Scientist: The target is a bacterial helix-turn-helix domain-containing protein.

Target sequence: MLTGIKLRANPTSDQKLVLSQWMGCARSIWNAKVDEERYYRTFARKYYPIGTYAPIDQKASQFKSKELTPWLYKCPSQIIRNSAVSWYQTYQKFMKGGCGRPKRKSKADRGSIHLTREVFRFDRCEDGNLRLFIGTKTNNIGYLSFKAHNKFEIPNSLYVRKERGQYYVLKDPLINRP

Starting minibinder: MEKIYETKIEKIKVKDGKIISLDFEKALFSAALIAMNALKRKGKSAEEIAEIMEKVSKKIERKRQ

In silico complex, binder last:
Amino acid sequence: MLTGIKLRANPTSDQKLVLSQWMGCARSIWNAKVDEERYYRTFARKYYPIGTYAPIDQKASQFKSKELTPWLYKCPSQIIRNSAVSWYQTYQKFMKGGCGRPKRKSKADRGSIHLTREVFRFDRCEDGNLRLFIGTKTNNIGYLSFKAHNKFEIPNSLYVRKERGQYYVLKDPLINRP
Amino acid sequence: MEKIYETKIEKIKVKDGKIISLDFEKALFSAALIAMNALKRKGKSAEEIAEIMEKVSKKIERKRQ
């Protein structure tokens, strides 16, 4: 079992709105990959050459269209990409027998975004506290207030999660609940 | 009462408040599905979704001219 750090975050009202929108985008991409795989496995079989594999990958660019899905462009592309990569990694584990087939996520599930180094930065203040900047230069929520512990090592990736109206920063993913 | 919403890039059939058939240009198929799912989650009816998709597809056609 992986041991991780889960820290309370205190976003502003404006930050909550943007984070919830980004979380919705990530869920939509995960669900789109689930639907895409099901389509290839079921209805698109007649379009595969006999004896070939479905073209399953970790790409997400096919879901973006300024006309059809303009709201996806408001989410940093790295977050969208990270959602599709996460789906693909779970799918690969499924194919090896390590877990079940990836399932659609509902709105009742916790909200979550996966942030790699391109979309977050930690700054240490003069008082020794850490500040966490989230987003890119042109598409960000600014500094997210959170309660850090004194020996916090800066990770290569992290999650921002929303559970029952509360926001958290997670350093190593934990599966603490069902 | 089957109604057909058709453009050069899509064809959507609606019957009895349900979408019973959909066909999209291959390059747009994935984006169209995620857009339609988002509209459904917002409570749009099958007819409203088909109308919106038809308007968007016409905009795409105009930009290609």
């Amino acid at each position: 079992m992986l041991t991780g750090i889960k820290l309370r975050a205190n976003p502003t009202s404006d930050q909550k709105l943007v984070l919830s929108q980004w979380m919705g985008c990530a869920r939509s991409i995960w669900n789109a990959k689930v639907d895409e795989e099901r389509y290839y496995r079921t209805f698109a079989r007649k379009y595969y050459p006999i004896g070939t594999y479905a073209p399953i990958d970790q790409k997400a660019s096919q879901f973006k269209s300024k006309e059809l899905t303009p709201w996806l462009y408001k989410c940093p592309s790295q977050i969208i990409r990270n959602s599709a990569v996460s789906w693909y990694q779970t799918y690969q584990k499924f194919m090896k027998g390590g877990c079940g087939r990836p399932k659609r996520k509902s709105k009742a599930d916790r909200g979550s975004i996966h942030l790699t180094r391109e979309v977050f930065r930690f700054d240490r203040c003069e008082d020794g506290n850490l500040r966490l900047f989230i987003g890119t230069k042109t598409n960000n929520i600014g500094y997210l207030s959170f309660k850090a512990h004194n020996k916090f090592e800066i990770p290569n990736s992290l999650y921002v999660r929303k559970e029952r109206g509360q926001y958290y920063v997670l350093k190593d993913p934990l599966i603490n609940r069902p | 009462m089957e109604k057909i919403y058709e453009t050069k890039i899509e064809k959507i059939k609606v019957k009895d408040g349900k979408i019973i058939s959909l066909d999209f240009e291959k390059a747009l198929f994935s984006a169209a599905l995620i857009a339609m799912n988002a509209l459904k989650r917002k409570g749009k009816s099958a007819e409203e979704i088909a109308e919106i998709m038809e308007k968007v597809s016409k905009k795409i056609e105009r930009k290609r001219q």

All structures, and all judgments of whether binding rises, falls or holds steady, are computed rather than measured.

The first candidate is A31Q/I34N/A35Q, in the binder's first helix. What do the original residues touch, and what happens?

Colleague: The starting design has no reliable placement on the target, so its contacts are unknown. The replacements are predicted to impair binding. This candidate cannot be placed either, though trading three nonpolar side chains for polar amides may spoil a hydrophobic surface.

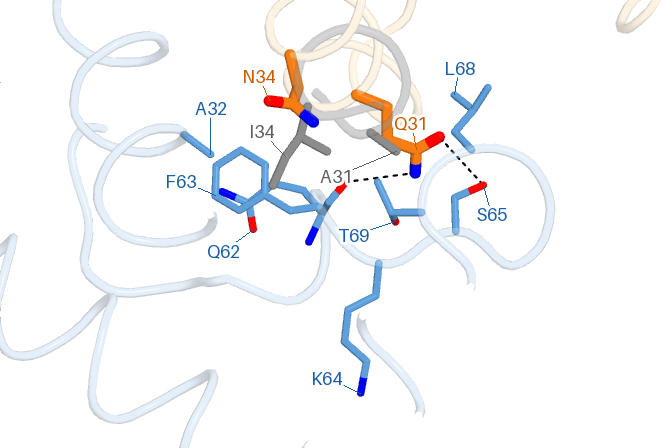
A31Q and I34N near target A32, F63, L68 and T69, with old side chains gray, new ones orange and target residues blue. Here and below, any dashes link polar atoms that lie close in one sampled model; a bond that most other predictions lack is treated as absent in the text.

Scientist: What about A35L alone, on the starting design?

Colleague: Again the alanine has no known partner. This candidate is expected to be a weaker binder, so we keep the start. Its position on the target remains uncertain, leaving no contacts to explain the loss.

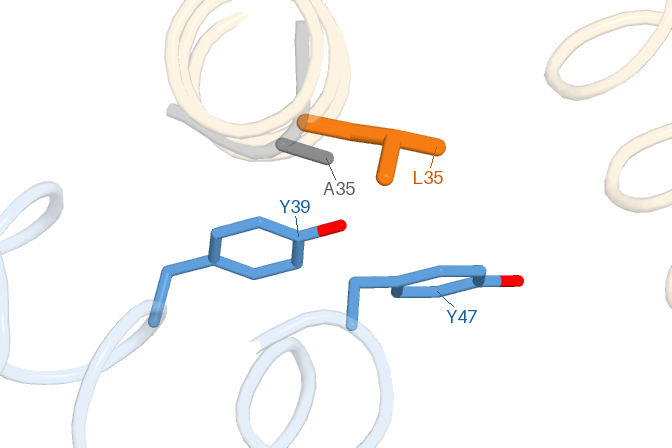
A35L with target Y39 and Y47, the old binder laid onto the new pose.

Scientist: And K26P, early in the first helix?

Colleague: The lysine's contacts are likewise unknown. Proline is predicted to improve binding greatly, giving the best design so far. The binder now has a definite placement, yet P26 makes no consistent target contact. Proline restricts the backbone and often suits the beginning of a helix, so it may help set the binding surface in position.

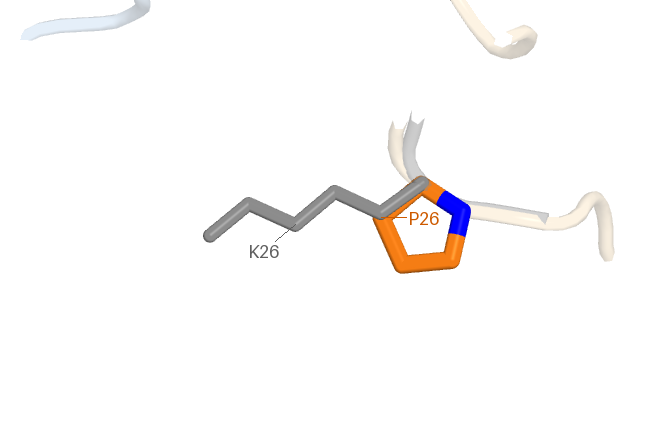
K26P, the old binder laid onto the new pose, with no target residue close enough to draw.

Scientist: Keeping P26, what does A35M do?

Colleague: Binder A35 rests against L68 in a target loop. With methionine, the design is far less likely to bind, by the model, and loses its reliable placement. There is probably little room beside L68, which would also fit the earlier results with leucine and glutamine.

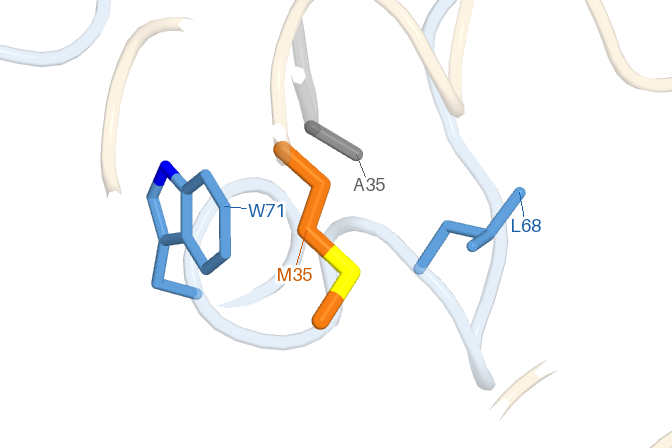
A35M beside target L68 and W71.

Scientist: How about A27P/I34T/N37Q in the first helix, together with K58E in the second?

Colleague: Binder A27 grazes target Q62, and I34 nestles among target S28, A32, F63, T69, W71 and L72. Binder N37 hydrogen-bonds to target D35, while K58 has no regular partner. A much weaker binder is expected. The binder shifts: T34 keeps only target T69, Q37 just brushes target D35 and R104, and P27 and E58 make no lasting contact. Binder F29 and L33 also lose some packing. Less hydrophobic contact or a proline-distorted helix could be responsible, but the effects are not separated.

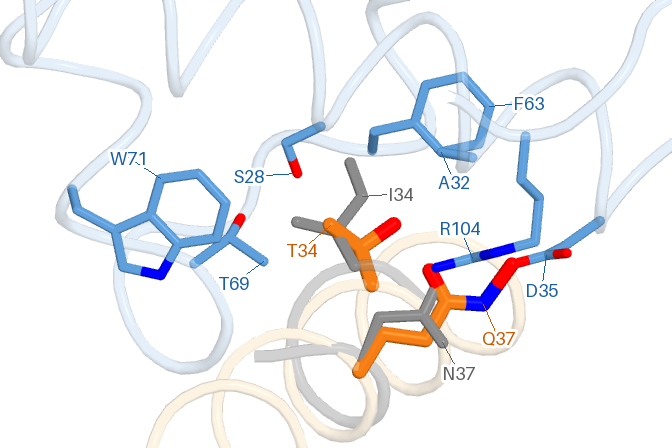
I34T and N37Q with target A32, D35, F63, T69, W71 and R104.

Scientist: What happens with F29Y/A35F/N37I, all in the first helix?

Colleague: Binder F29 lies against target E36, Y39 and Y40, while A35 meets target L68 and N37 bonds to target D35. The combination is predicted to impair binding severely, and no dependable complex emerges. Phenylalanine may crowd position 35, and an isoleucine side chain cannot hydrogen-bond, though neither can be blamed individually.

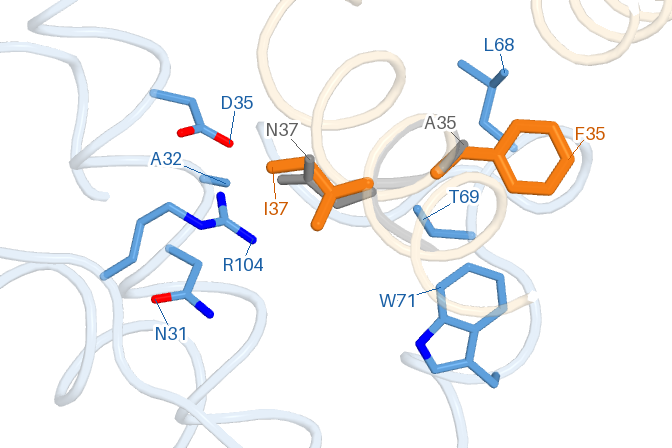
N37I and A35F with target D35, L68 and W71, the candidate laid onto the earlier design's pose.

Scientist: And F29L/I34V/V56I?

Colleague: Binder F29 and I34 have the contacts just described, and V56, in the second helix, leans on target E67 and L68. This candidate is more likely to bind, by the model, and becomes the best design so far. L29 and I56 keep their predecessors' partners, while V34 touches only target T69. All three stay hydrophobic and may fit better together, but the contacts alone do not explain the gain.

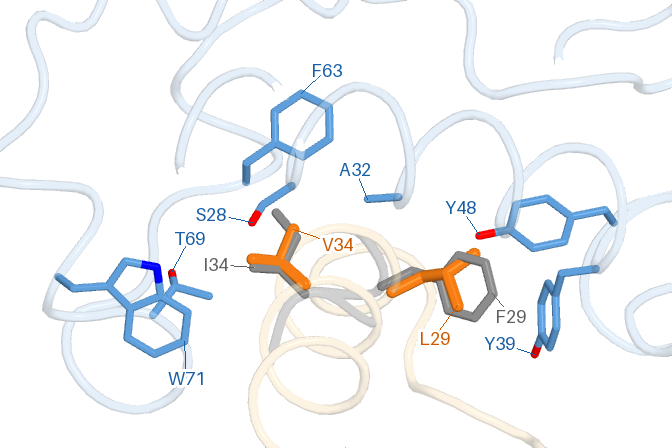
I34V and F29L with target A32, Y39, F63, T69 and W71.

Scientist: Building on that, what does E54K do in the second helix?

Colleague: Binder E54 has no persistent contact with the target. Predicted binding is about the same, so the glutamate stays. Lysine finds no partner either, which probably explains why reversing the charge matters so little.

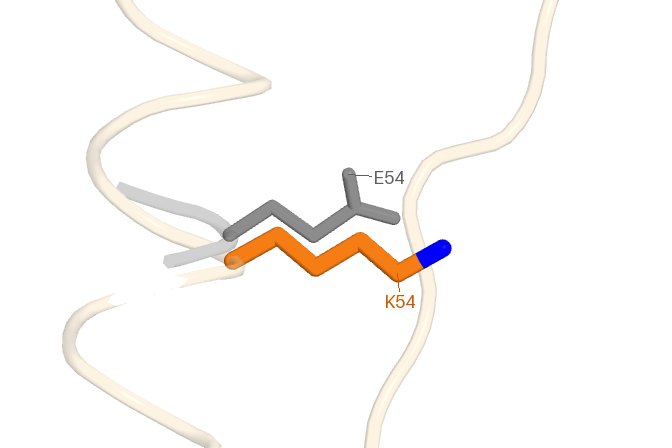
E54K, with no target residue near enough to show.

Scientist: And the opposite reversal next door, K55E?

Colleague: Binder K55 also lies outside the contact surface. The candidate is about as likely to bind, by the model, and is not carried forward. E55 remains unengaged, suggesting that the target is indifferent to this charge too.

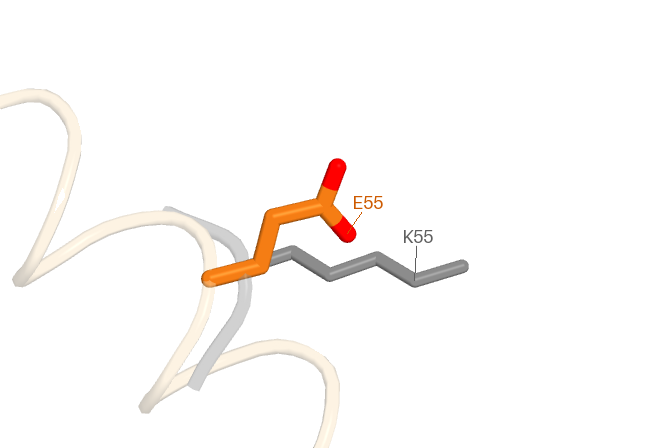
K55E, with no target residue within drawing distance.

Scientist: What comes of E10Q/L22Y/A27K/E61I?

Colleague: Of these, only binder L22, in the third strand, steadily engages the target, lying against its Y39 and F43 and making a backbone hydrogen bond to Y39. The set is predicted to improve binding, and all four replacements join the best design so far. Y22 meets the same two rings without that hydrogen bond, and the other three still have no steady partners. Aromatic packing may suit this patch, although indirect effects from the others could contribute.

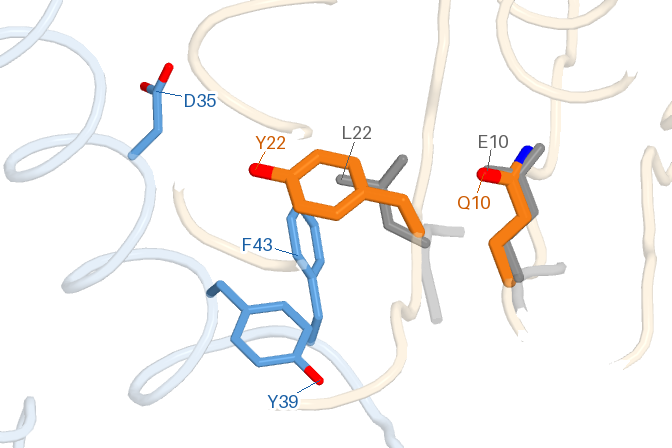
L22Y and E10Q, with target D35, Y39 and F43.

Scientist: From there, how does Y22V/N37E/I61E fare?

Colleague: Binder Y22 covers that aromatic patch, N37 bonds to target D35, and I61 has no partner. This is expected to be a far weaker binder. V22 scarcely reaches the rings, and E61 stays unengaged. Binder E37 touches target S28, hydrogen-bonds to N31 and forms a salt bridge with R104, but sits near the negative D35. Elsewhere some packing is gained and some lost, and binder D23 loses its hydrogen bond to the target's K46 backbone. Charge repulsion and poorer aromatic coverage may outweigh the new contacts.

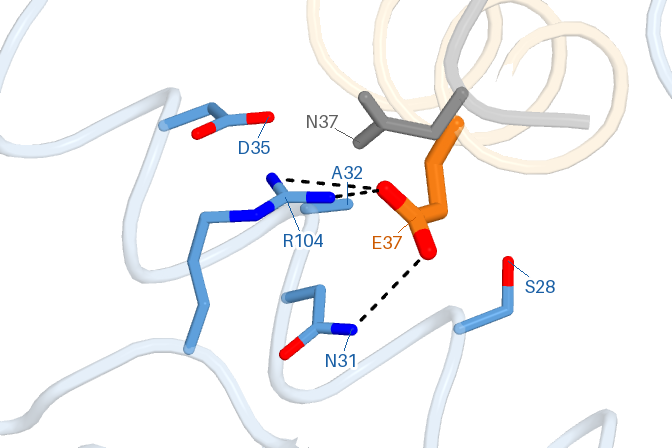
N37E among target S28, N31, A32, D35 and R104.

Scientist: What about F24Y/V34Y/N37E/I60Y?

Colleague: Binder F24, in the third strand, skims target Y39. V34 touches target T69, N37 bonds to target D35, and I60, in the second helix, rests on target E67 and L68. The model makes this candidate much less likely to bind, with no trustworthy placement. Tyrosines at 34 and 60 may be too bulky, and glutamate may again repel D35, but no single cause is established.

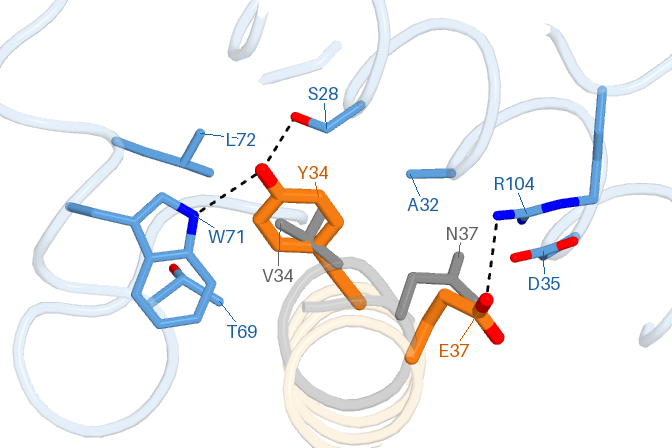
V34Y and N37E with target A32, D35, T69, W71 and R104.

Scientist: And L29M/N37Q/R41M, along the first helix?

Colleague: Binder L29 sits against target E36, Y39 and Y40, while N37 and R41 hydrogen-bond to target D35 and S28, respectively. These replacements are predicted to impair binding. M29 has no stable contact, Q37 only grazes target R104, and M41 brushes target R27 and K107. Binder L28 and V34 gain packing, but D23 loses its bond to target K46. The missing hydrogen bonds and lost leucine packing plausibly account for the decline.

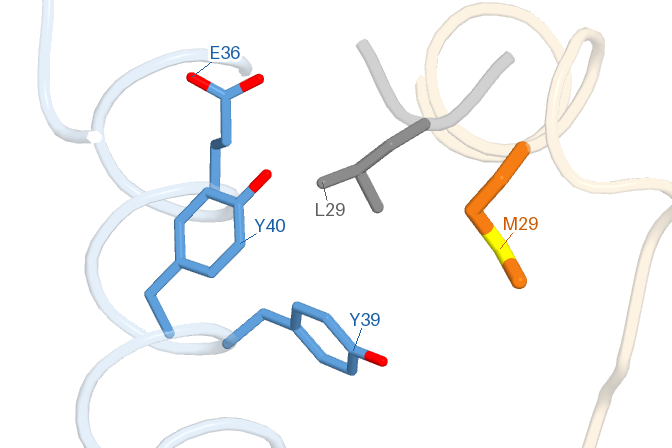
L29M beside target E36, Y39 and Y40.

Scientist: What does V34I do by itself, restoring the original residue?

Colleague: The valine touches just target T69. The candidate is expected to be a comparable binder, so V34 stays. Isoleucine additionally reaches target A32, F63 and W71, but binder D23 loses its bond to target K46, and binder L33 loses contact with target A32. The gains and losses may cancel.

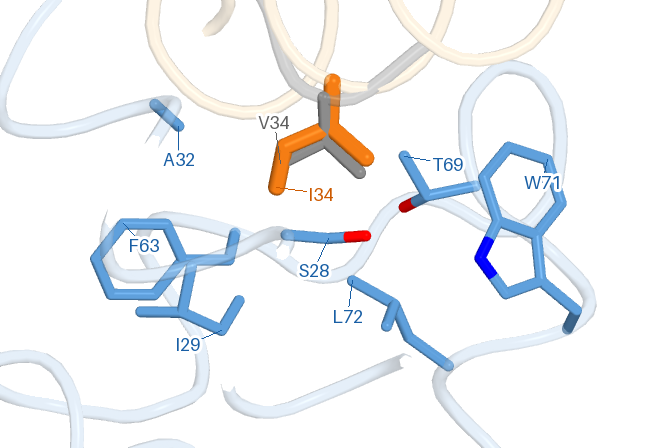
V34I among target A32, F63, T69 and W71.

Scientist: And N37Q on its own?

Colleague: The asparagine hydrogen-bonds to target D35. Glutamine is predicted to leave binding essentially unchanged, so N37 is retained. Q37 keeps the D35 bond, touches target N31 and bonds to its backbone. Either neutral amide seems to suit this site, so the earlier losses involving N37Q probably depended on the accompanying replacements.

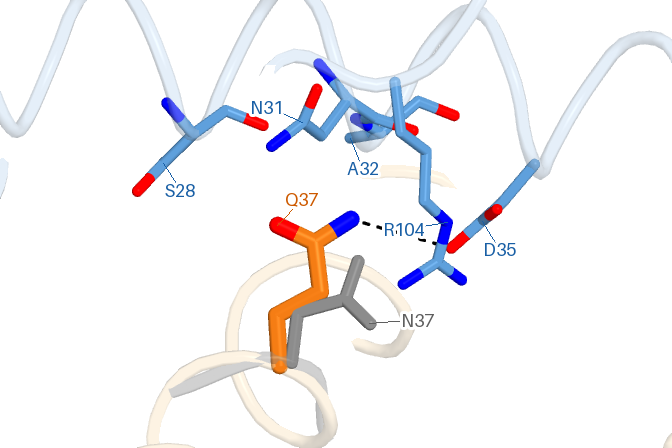
N37Q with target N31, D35 and R104.

Scientist: Which design comes out best overall?

Colleague: The one carrying E10Q/L22Y/K26P/A27K/F29L/I34V/V56I/E61I. It is expected to be a far stronger binder than the start, and its interface is modelled with confidence.

Final sequence: MEKIYETKIQKIKVKDGKIISYDFEPKLLSAALVAMNALKRKGKSAEEIAEIMEKISKKIIRKRQ

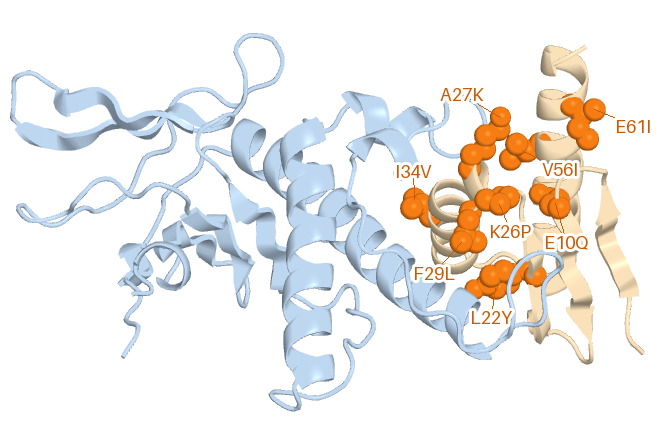
The final complex, with the target pale blue, the binder pale orange and side chains that differ from the start as orange spheres.

Scientist: So what does this target want from a binder?

Colleague: The predictions favor compact nonpolar side chains against target F63, L68, T69 and W71. Binder A31, V34, A35 and A38 supply these from the first helix, with isoleucine equally acceptable at 34, while M53, I56 and I60 cover target L68 from the second. Binder L29 and L33 lie along the target helix around E36, and Y22 meets target Y39 and F43, though its benefit is never isolated. Proline at binder position 26 gives the clearest predicted gain, apparently by shaping the backbone.

Polar contacts complete the modelled interface. Binder D23 bonds to target Y39 and the K46 backbone, S30 to target E36 and Q62, and R41 to target S28, while K63 pairs with target E67. Binder position 37 suits a neutral amide facing target D35.

The predictions argue against enlarging binder A35. Less certainly, since these come only in combinations, they disfavor glutamate or isoleucine at 37, valine at 22, small polar residues at 34, and tyrosine at 34 or 60. Charge reversals at 54 and 55 make little difference, and extra contacts alone do not ensure stronger predicted binding.